Side-chain swaps in a nanobody against a Rothia winged helix-turn-helix protein

The target is a winged helix-turn-helix domain-containing protein from Rothia, possibly a single domain of it.

Target sequence: MSPEPVLSEPSPLPKLHEFMPAVLSYLSDGSVRTSKEIRSAVAEALGLSSRQLAAKLPSGRLVYADRTYWAYKYLEQWGAVKSPQHAHFVIMDKGRGLMVGMHYRRGGCQ

Starting nanobody, numbered sequentially along the chain: EVQLQASGGGFVQPGGSLRLSCAASGSIRDLLVVGWFRQAPGKEREFVSAIFTGFPGLSYYADSVKGRFTISRDNSKNTVYLQMNSLRAEDTATYYCAPTDPINLRPAYDYWGQGTQVTVSS

Co-folded model of the target and the binder:
């Protein structure tokens, strides 16, 4: 322990389940996008700072890139997106259905 | 359609423990995410914990229960468990388990399975 959490952590990046909405939003126009395009768009949408973009896992992999990867892989397992060819992704109807629920998440009250 | 049924509630003193069970009528792997929710009288339903059964597997907790509650699963019994330790009066609620939206951490449908009552009082 685990050390006591610092107020506001140091939890420098959003968690995996926070990356998933950004991935879906980027894919929402129905375009086929590459994994590289998704990573860049998600970083911009989440407003990641230079420090967050540079953060690395012990393996040396960039944290934000790894979380984006698992975000779209988890969405794929759910059936929210599909991969029509290697490293390309497109939104599916289940993904559009998940987006209906998203309108309650970001400060909207309904 | 896989149905979920919560059980294991009861009366317990503050500081005590309970283990809730969420039994599925089919494979819990097919649900991908199962969550626990609770609702106290006069309050809105709130998220408690979720277990993500996809690859990679993950568990997530509301801040109010972190360190006290542990979610787990037993695929051979098609059951998700919620181990609740260090219970407090404010944990008193009806607890529900449901197939869970991985994005919003809410029941995936307008799903309201049978709940199980947890009462923490001295």
């Amino acid at each position: 322990m685990s050390p006591e959490p610092v107020l506001s952590e140091p939890s420098p990046l959003p968690k995996l389940h926070e990356f998933m909405p950004a991935v879906l939003s980027y894919l929402s126009d129905g375009s086929v996008r590459t994994s590289k395009e998704i990573r860049s768009a998600v970083a911009e949408a989440l407003g990641l700072s230079s420090r967050q973009l540079a953060a690395k896992l012990p393996s040396g992999r960039l944290v934000y890139a790894d979380r984006t990867y698992w975000a779209y892989k988890y969405l794929e397992q759910w059936g929210a997106v599909k991969s029509p060819q290697h490293a390309h992704f497109v939104i599916m109807d289940k993904g559009r259905g998940l987006m209906v629920g998203m309108h309650y998440r970001r400060g909207g009250c309904q | 359609e896989v149905q979920l049924q919560a059980s294991g509630g009861g009366f317990v003193q503050p500081g005590g423990s309970l283990r809730l069970s969420c039994a599925a009528s089919g494979s819990i792997r097919d649900l991908l995410v199962v969550g626990w929710f609770r609702q106290a009288p006069g309050k809105e339903r709130e998220f408690v914990s979720a277990i993500f059964t996809g690859f990679p597997g993950l568990s997530y907790y509301a801040d109010s229960v972190k360190g006290r509650f542990t979610i787990s699963r037993d695929n051979s019994k098609n059951t998700v468990y919620l181990q609740m330790n260090s219970l407090r009066a404010e944990d008193t609620a009806t607890y529900y388990c449901a197939p869970t939206d991985p994005i919003n951490l809410r029941p995936a449908y307008d799903y309201w399975g049978q709940g199980t009552q947890v009462t923490v009082s001295s």

All target–binder complexes are modeled, and the binding outcomes drawn from them are predictions, not measurements.

Design 1. L31K/L58Y alters the starting binder at Leu31 in CDR1, which grazes target Trp78, and Leu58 in CDR2, which rests on target Leu16. Predicted binding is better than that of the start, and this design becomes the template. Lys31 lies against target Trp70, Tyr74 and Gln77, while Tyr58 keeps the Leu16 contact and hydrogen-bonds to target Arg67. Lysine's long aliphatic stem plausibly suits the aromatic surface, although neither swap is isolated.

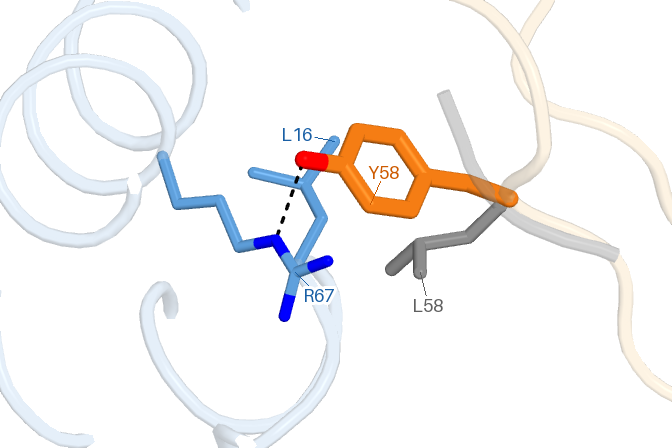
L58Y near target Leu16 and Arg67, with the old binder laid onto the new pose (old side chain gray, new orange, target residues blue). These views use one predicted model apiece and draw its polar contacts as dashes; a bond that most other predictions lack is treated as absent in the text.

Design 2. F52R replaces a CDR2 ring that contacts target Leu16, Met20 and Tyr74. The predicted consequence is greatly weakened binding, and the template stays. No reliable binding arrangement emerges, probably because this largely nonpolar patch cannot compensate for burying a charge.

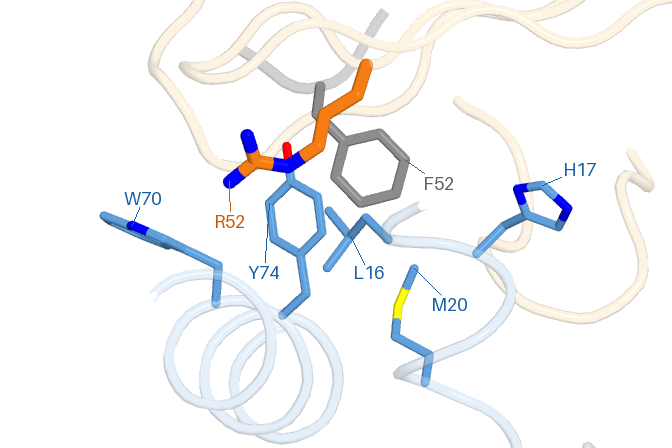
F52R with target Leu16, His17, Met20, Trp70 and Tyr74.

Design 3. Y58S removes the CDR2 ring that touches target Leu16 and hydrogen-bonds to Arg67. Modeled on the target, the swap is a probable large improvement and becomes the template. Ser58 only brushes Leu16, while binder Val33 gains contact with target Tyr74. The Arg67 bond is evidently dispensable, and a small residue here may let neighboring parts of the binder settle more closely.

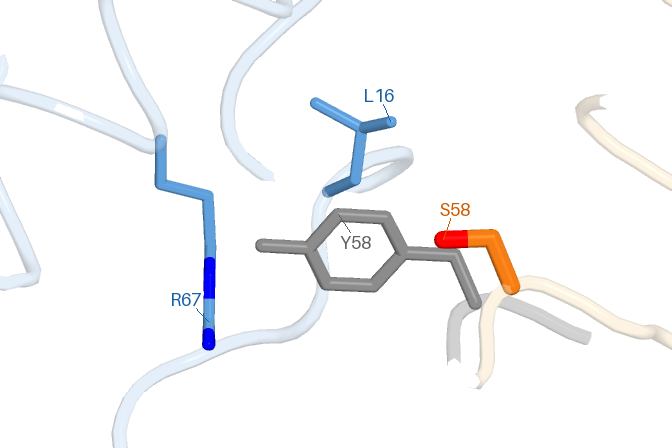
Y58S with target Leu16 and Arg67.

Design 4. F55G/D101N changes two binder loops. Phe55 in CDR2 contacts target Leu16, Arg67 and Trp70 and makes a backbone hydrogen bond to Tyr74; Asp101 in CDR3 lies against target Trp78 and Leu98. The variant is predicted to lose much affinity and is dropped. Gly55 and Asn101 make only marginal contact, the binder shifts, and its Lys31 leaves target Trp70, Lys73 and Tyr74. Losing the ring may cost nonpolar burial, but the two effects cannot be separated here.

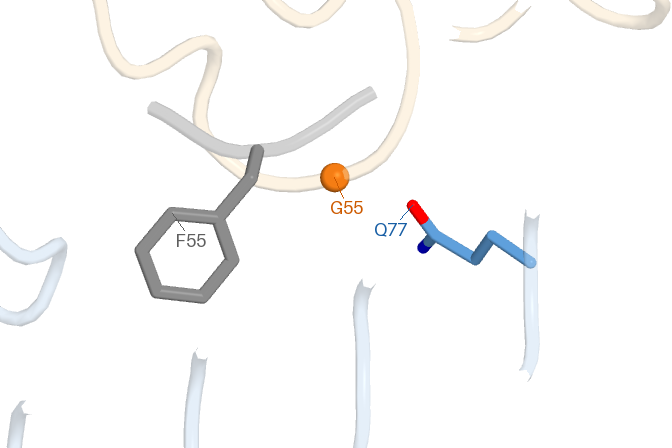
F55G with target Gln77, the old binder laid onto the new pose.

Design 5. G54R/S58Y enlarges two CDR2 residues: Gly54, whose backbone hydrogen-bonds to target Tyr74, and Ser58, at the edge of target Leu16. Computed binding is worse than that of the template, which is retained. Arg54 keeps the backbone bond and reaches target Gln77, and Tyr58 rests on Leu16. However, the binder moves and its Lys31 loses target Trp70, Lys73 and Tyr74. The added bulk may displace more useful contacts, and the return to Tyr58 could alone explain the decline.

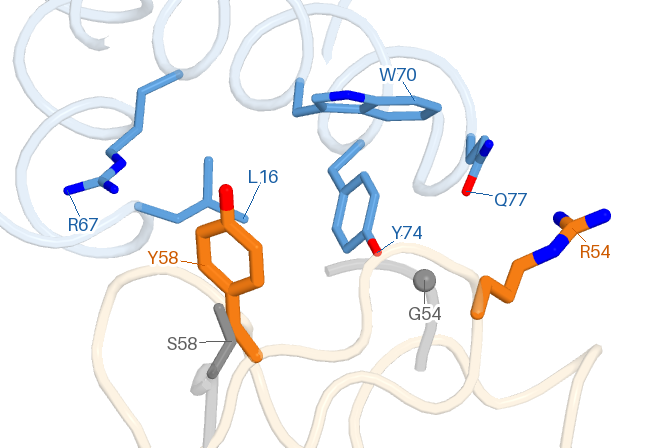
G54R/S58Y with target Leu16, Arg67, Trp70, Tyr74 and Gln77.

Design 6. F52G/G54R removes the binder ring that spans target Leu16, His17, Met20 and Tyr74, and adds a side chain to the glycine bonded to Tyr74. The expected consequence is severely weakened binding, so neither swap is kept. The model cannot place the binder with confidence. A cavity left by Phe52 would be consistent with design 2, though Arg54 may contribute.

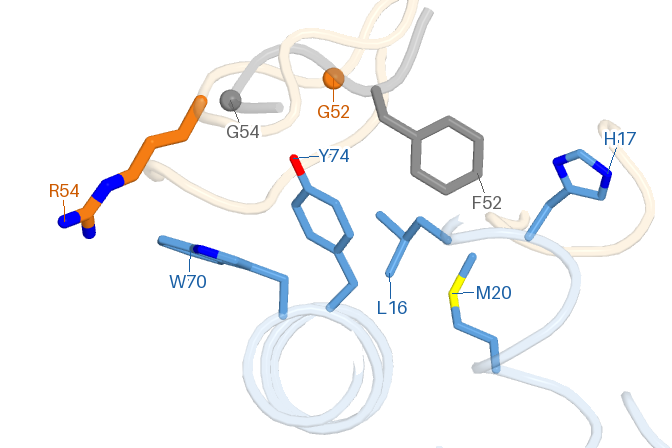
F52G/G54R with target Leu16, His17, Met20, Trp70 and Tyr74.

Design 7. I103F changes a CDR3 residue nestled among target Met20, Pro21, Leu24, Leu75, Leu98 and Met102. The prediction on the target is a probable major impairment, and the template stands. No dependable complex is obtained. Phenylalanine matches the hydrophobic character of this pocket, but its rigid ring is likely too large.

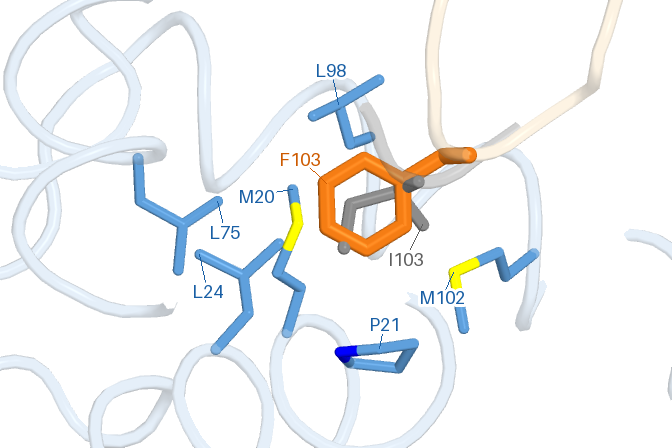
I103F with target Met20, Pro21, Leu24, Leu75, Leu98 and Met102.

Design 8. G54T/S58Y again alters the binder glycine bonded to target Tyr74 and the serine beside target Leu16. The variant is expected to lose affinity and is set aside. Thr54 keeps the backbone bond and adds a hydrogen bond to target Gln77, while Tyr58 touches Leu16 and Tyr74. As in design 5, the binder shifts and its Lys31 gives up Trp70, Lys73 and Tyr74. The new contacts apparently do not repay that loss, for which either swap could be responsible.

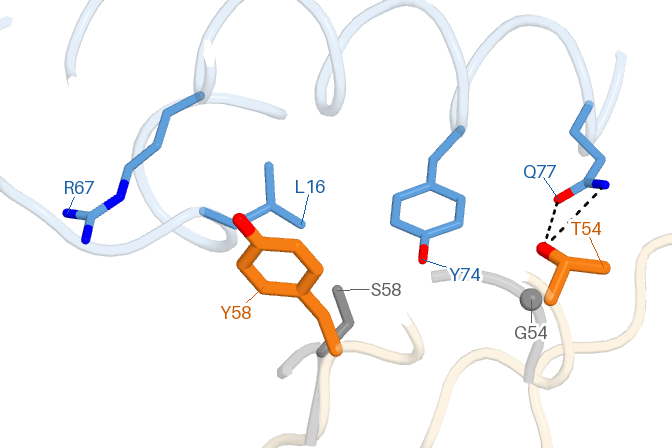
G54T/S58Y with target Leu16, Arg67, Tyr74 and Gln77, the old binder laid onto the new pose.

Design 9. D101N alone neutralizes the CDR3 aspartate next to target Trp78 and Leu98. Predicted binding is far worse than that of the template, which is unchanged. Asn101 retains only Trp78. Binder Asn104 loses its hydrogen bond to the target Leu98 backbone and its contact with Gly101, and binder Phe55 loses its bond to Tyr74. Since the two side chains are similar in size, the carboxylate itself seems to matter, perhaps by organizing CDR3. This swap could account for design 4 on its own.

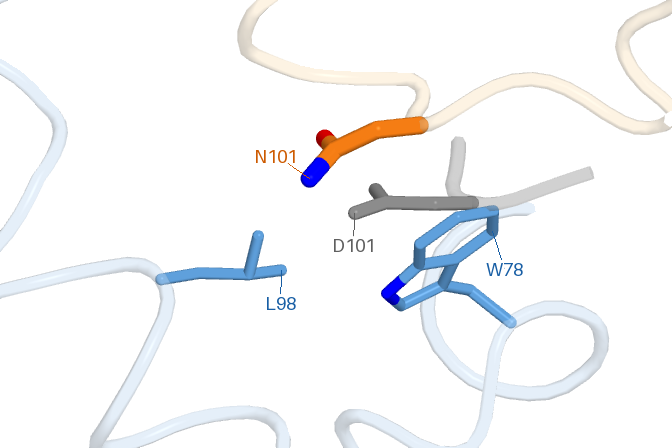
D101N with target Trp78 and Leu98.

Design 10. D101F/I103F puts rings at two CDR3 sites, one adjoining target Trp78 and Leu98, the other in the pocket lined by target Met20, Leu24 and Met102. The modeled consequence is sharply weakened binding, and both swaps are discarded. The binder's placement is unreliable, as with I103F alone, so little can be inferred about Phe101.

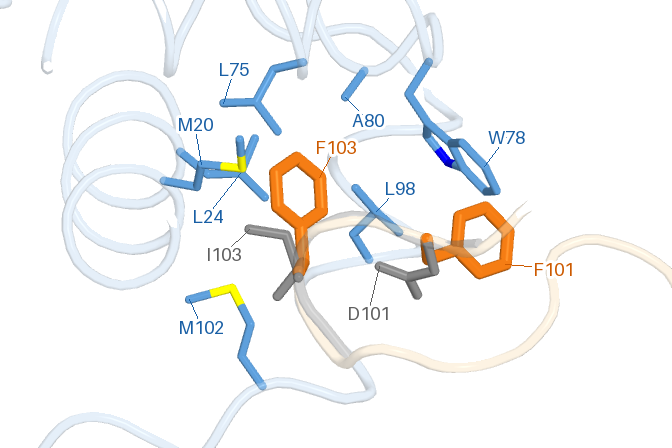
D101F/I103F with target Met20, Leu24, Leu75, Trp78, Ala80, Leu98 and Met102, the variant laid onto the earlier design's pose.

Design 11. R29N shortens a CDR1 residue that only skims target Gln77. The computed result on the target is a probable improvement, and this design becomes the template. Asn29 hydrogen-bonds to Gln77 and binder Pro102 gains target Tyr74. A short amide plausibly pairs with glutamine better than a long, mobile arginine does. The gain comes although binder Asn104 loses a bond to the target Met102 backbone and binder Arg106 approaches the like-charged target Arg105.

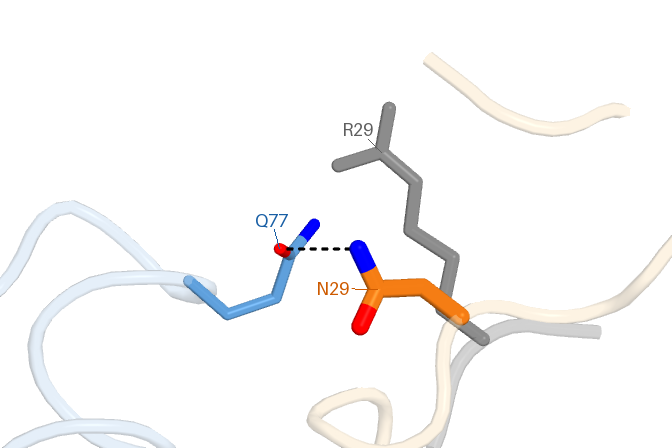
R29N with target Gln77.

Design 12. I103V/L105F trims the CDR3 isoleucine in the target's hydrophobic pocket and replaces binder Leu105, which has no persistent target contact. The variant is predicted to gain affinity and is the new template. Val103 keeps target Met20, Leu98 and Met102, gives up Pro21, Leu24 and Leu75, and forms a backbone hydrogen bond to His17. Binder Phe105 and Phe52 lie against His17, framework Tyr60 bonds to its backbone and touches target Lys15, and the close approach of the two arginines disappears. Better enclosure of His17 may explain the gain, but neither swap can take sole credit.

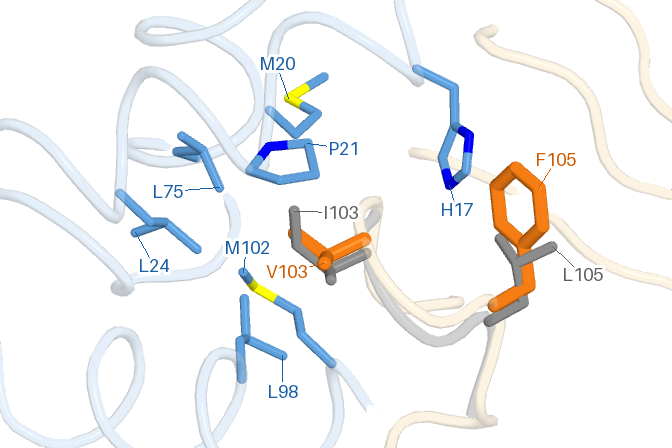
I103V/L105F with target His17, Met20, Pro21, Leu24, Leu75, Leu98 and Met102.

Design 13. D101L puts a nonpolar residue in place of the binder aspartate beside target Trp78 and Leu98. Modeled binding is much worse than that of the template, so the aspartate stays. Leu101 touches only Leu98, and binder Asn29, Lys31 and Val103 lose interactions with target Gln77, Trp70 and His17, respectively. As with D101N, the losses spread beyond the site, suggesting a structural role for the carboxylate that its direct contacts do not explain.

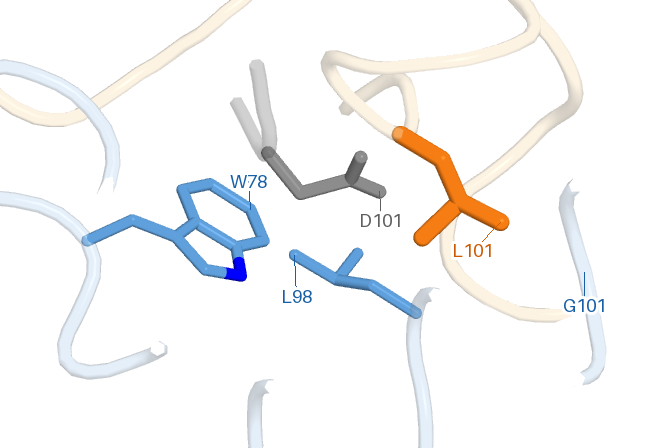
D101L with target Trp78, Leu98 and Gly101.

Design 14. G54M changes only the CDR2 glycine whose backbone bonds to target Tyr74. The predicted consequence is greatly weakened binding, and the swap is dropped. Met54 preserves that bond and contacts Tyr74 and Gln77, but in CDR1 Asn29 and Asp30 lose their hydrogen bonds to these target residues, and Lys31 leaves Trp70. A side chain here seems to compete with CDR1 for the same surface.

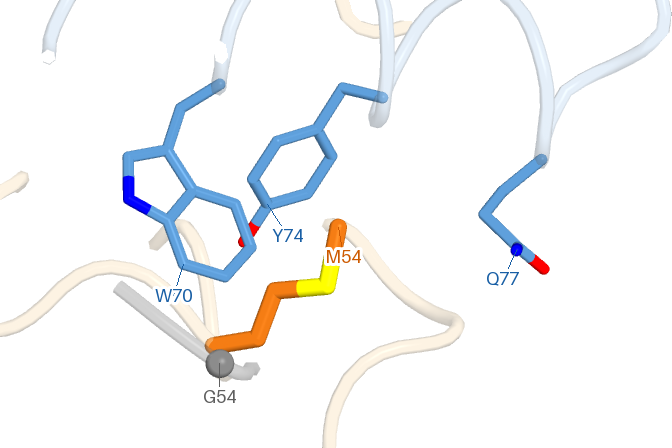
G54M with target Trp70, Tyr74 and Gln77.

Design 15. G54L introduces a branched side chain at the same binder glycine, next to target Tyr74. On the target, the model indicates a probable large impairment, and the template is kept. Leu54 makes no lasting contact, even through its backbone. Taken with the other swaps here, this suggests that the loop needs glycine's small size or backbone freedom.

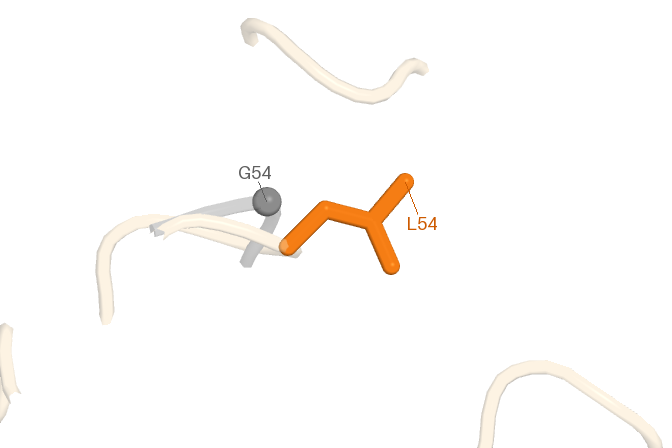
G54L, with the old binder laid onto the new pose and no target residue near enough to draw.

Design 16. P99Y/R106K changes CDR3 at Pro99, which lightly touches target Trp78, and Arg106, which grazes target Trp78 and Gly101. The variant is expected to lose substantial affinity and is not kept. No trustworthy complex results. The slight original contacts do not explain this; replacing proline may reshape the loop, but neither swap is tested alone.

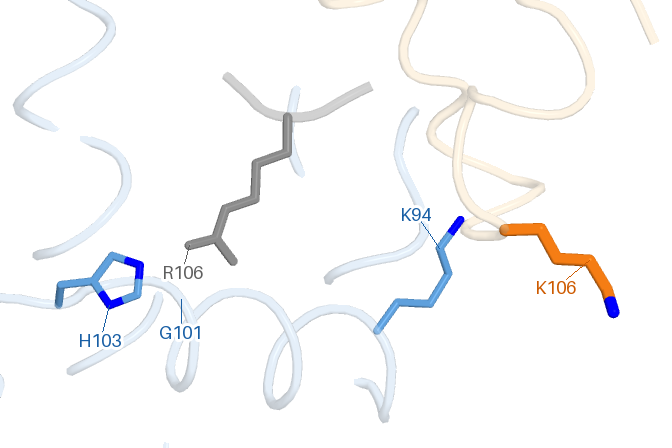
R106K with target Lys94, Gly101 and His103, the variant laid onto the earlier design's pose.

The best overall is design 12, which carries R29N/L31K/L58S/I103V/L105F. Its interface is modeled with confidence, and its predicted binding is far better than that of the start.

Final sequence: EVQLQASGGGFVQPGGSLRLSCAASGSINDKLVVGWFRQAPGKEREFVSAIFTGFPGSSYYADSVKGRFTISRDNSKNTVYLQMNSLRAEDTATYYCAPTDPVNFRPAYDYWGQGTQVTVSS

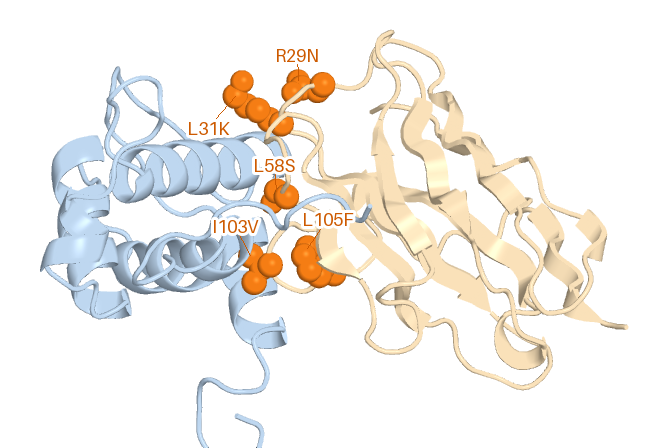
The final complex, with the target pale blue, the binder pale orange and side chains that differ from the start as orange spheres.

The predictions favor a binder that covers the target's largely helical, nonpolar face. Binder Phe52 supplies a ring across target Leu16, His17, Met20 and Tyr74, with Phe55 on Leu16 and Trp70. A compact aliphatic residue at binder position 103 suits the pocket at target Met20, Leu98 and Met102, while binder Phe105 and Tyr60 flank His17. Along target Trp70 to Gln77, the preferred arrangement has a long lysine at binder position 31, a short amide at 29, and backbone bonds from CDR1 and CDR2 to Tyr74. The models also favor keeping glycine at binder position 54, a small residue at 58 and aspartate at 101. They argue against arginine at 52, a ring at 103, and added bulk in CDR2 that gains local contacts at the expense of CDR1.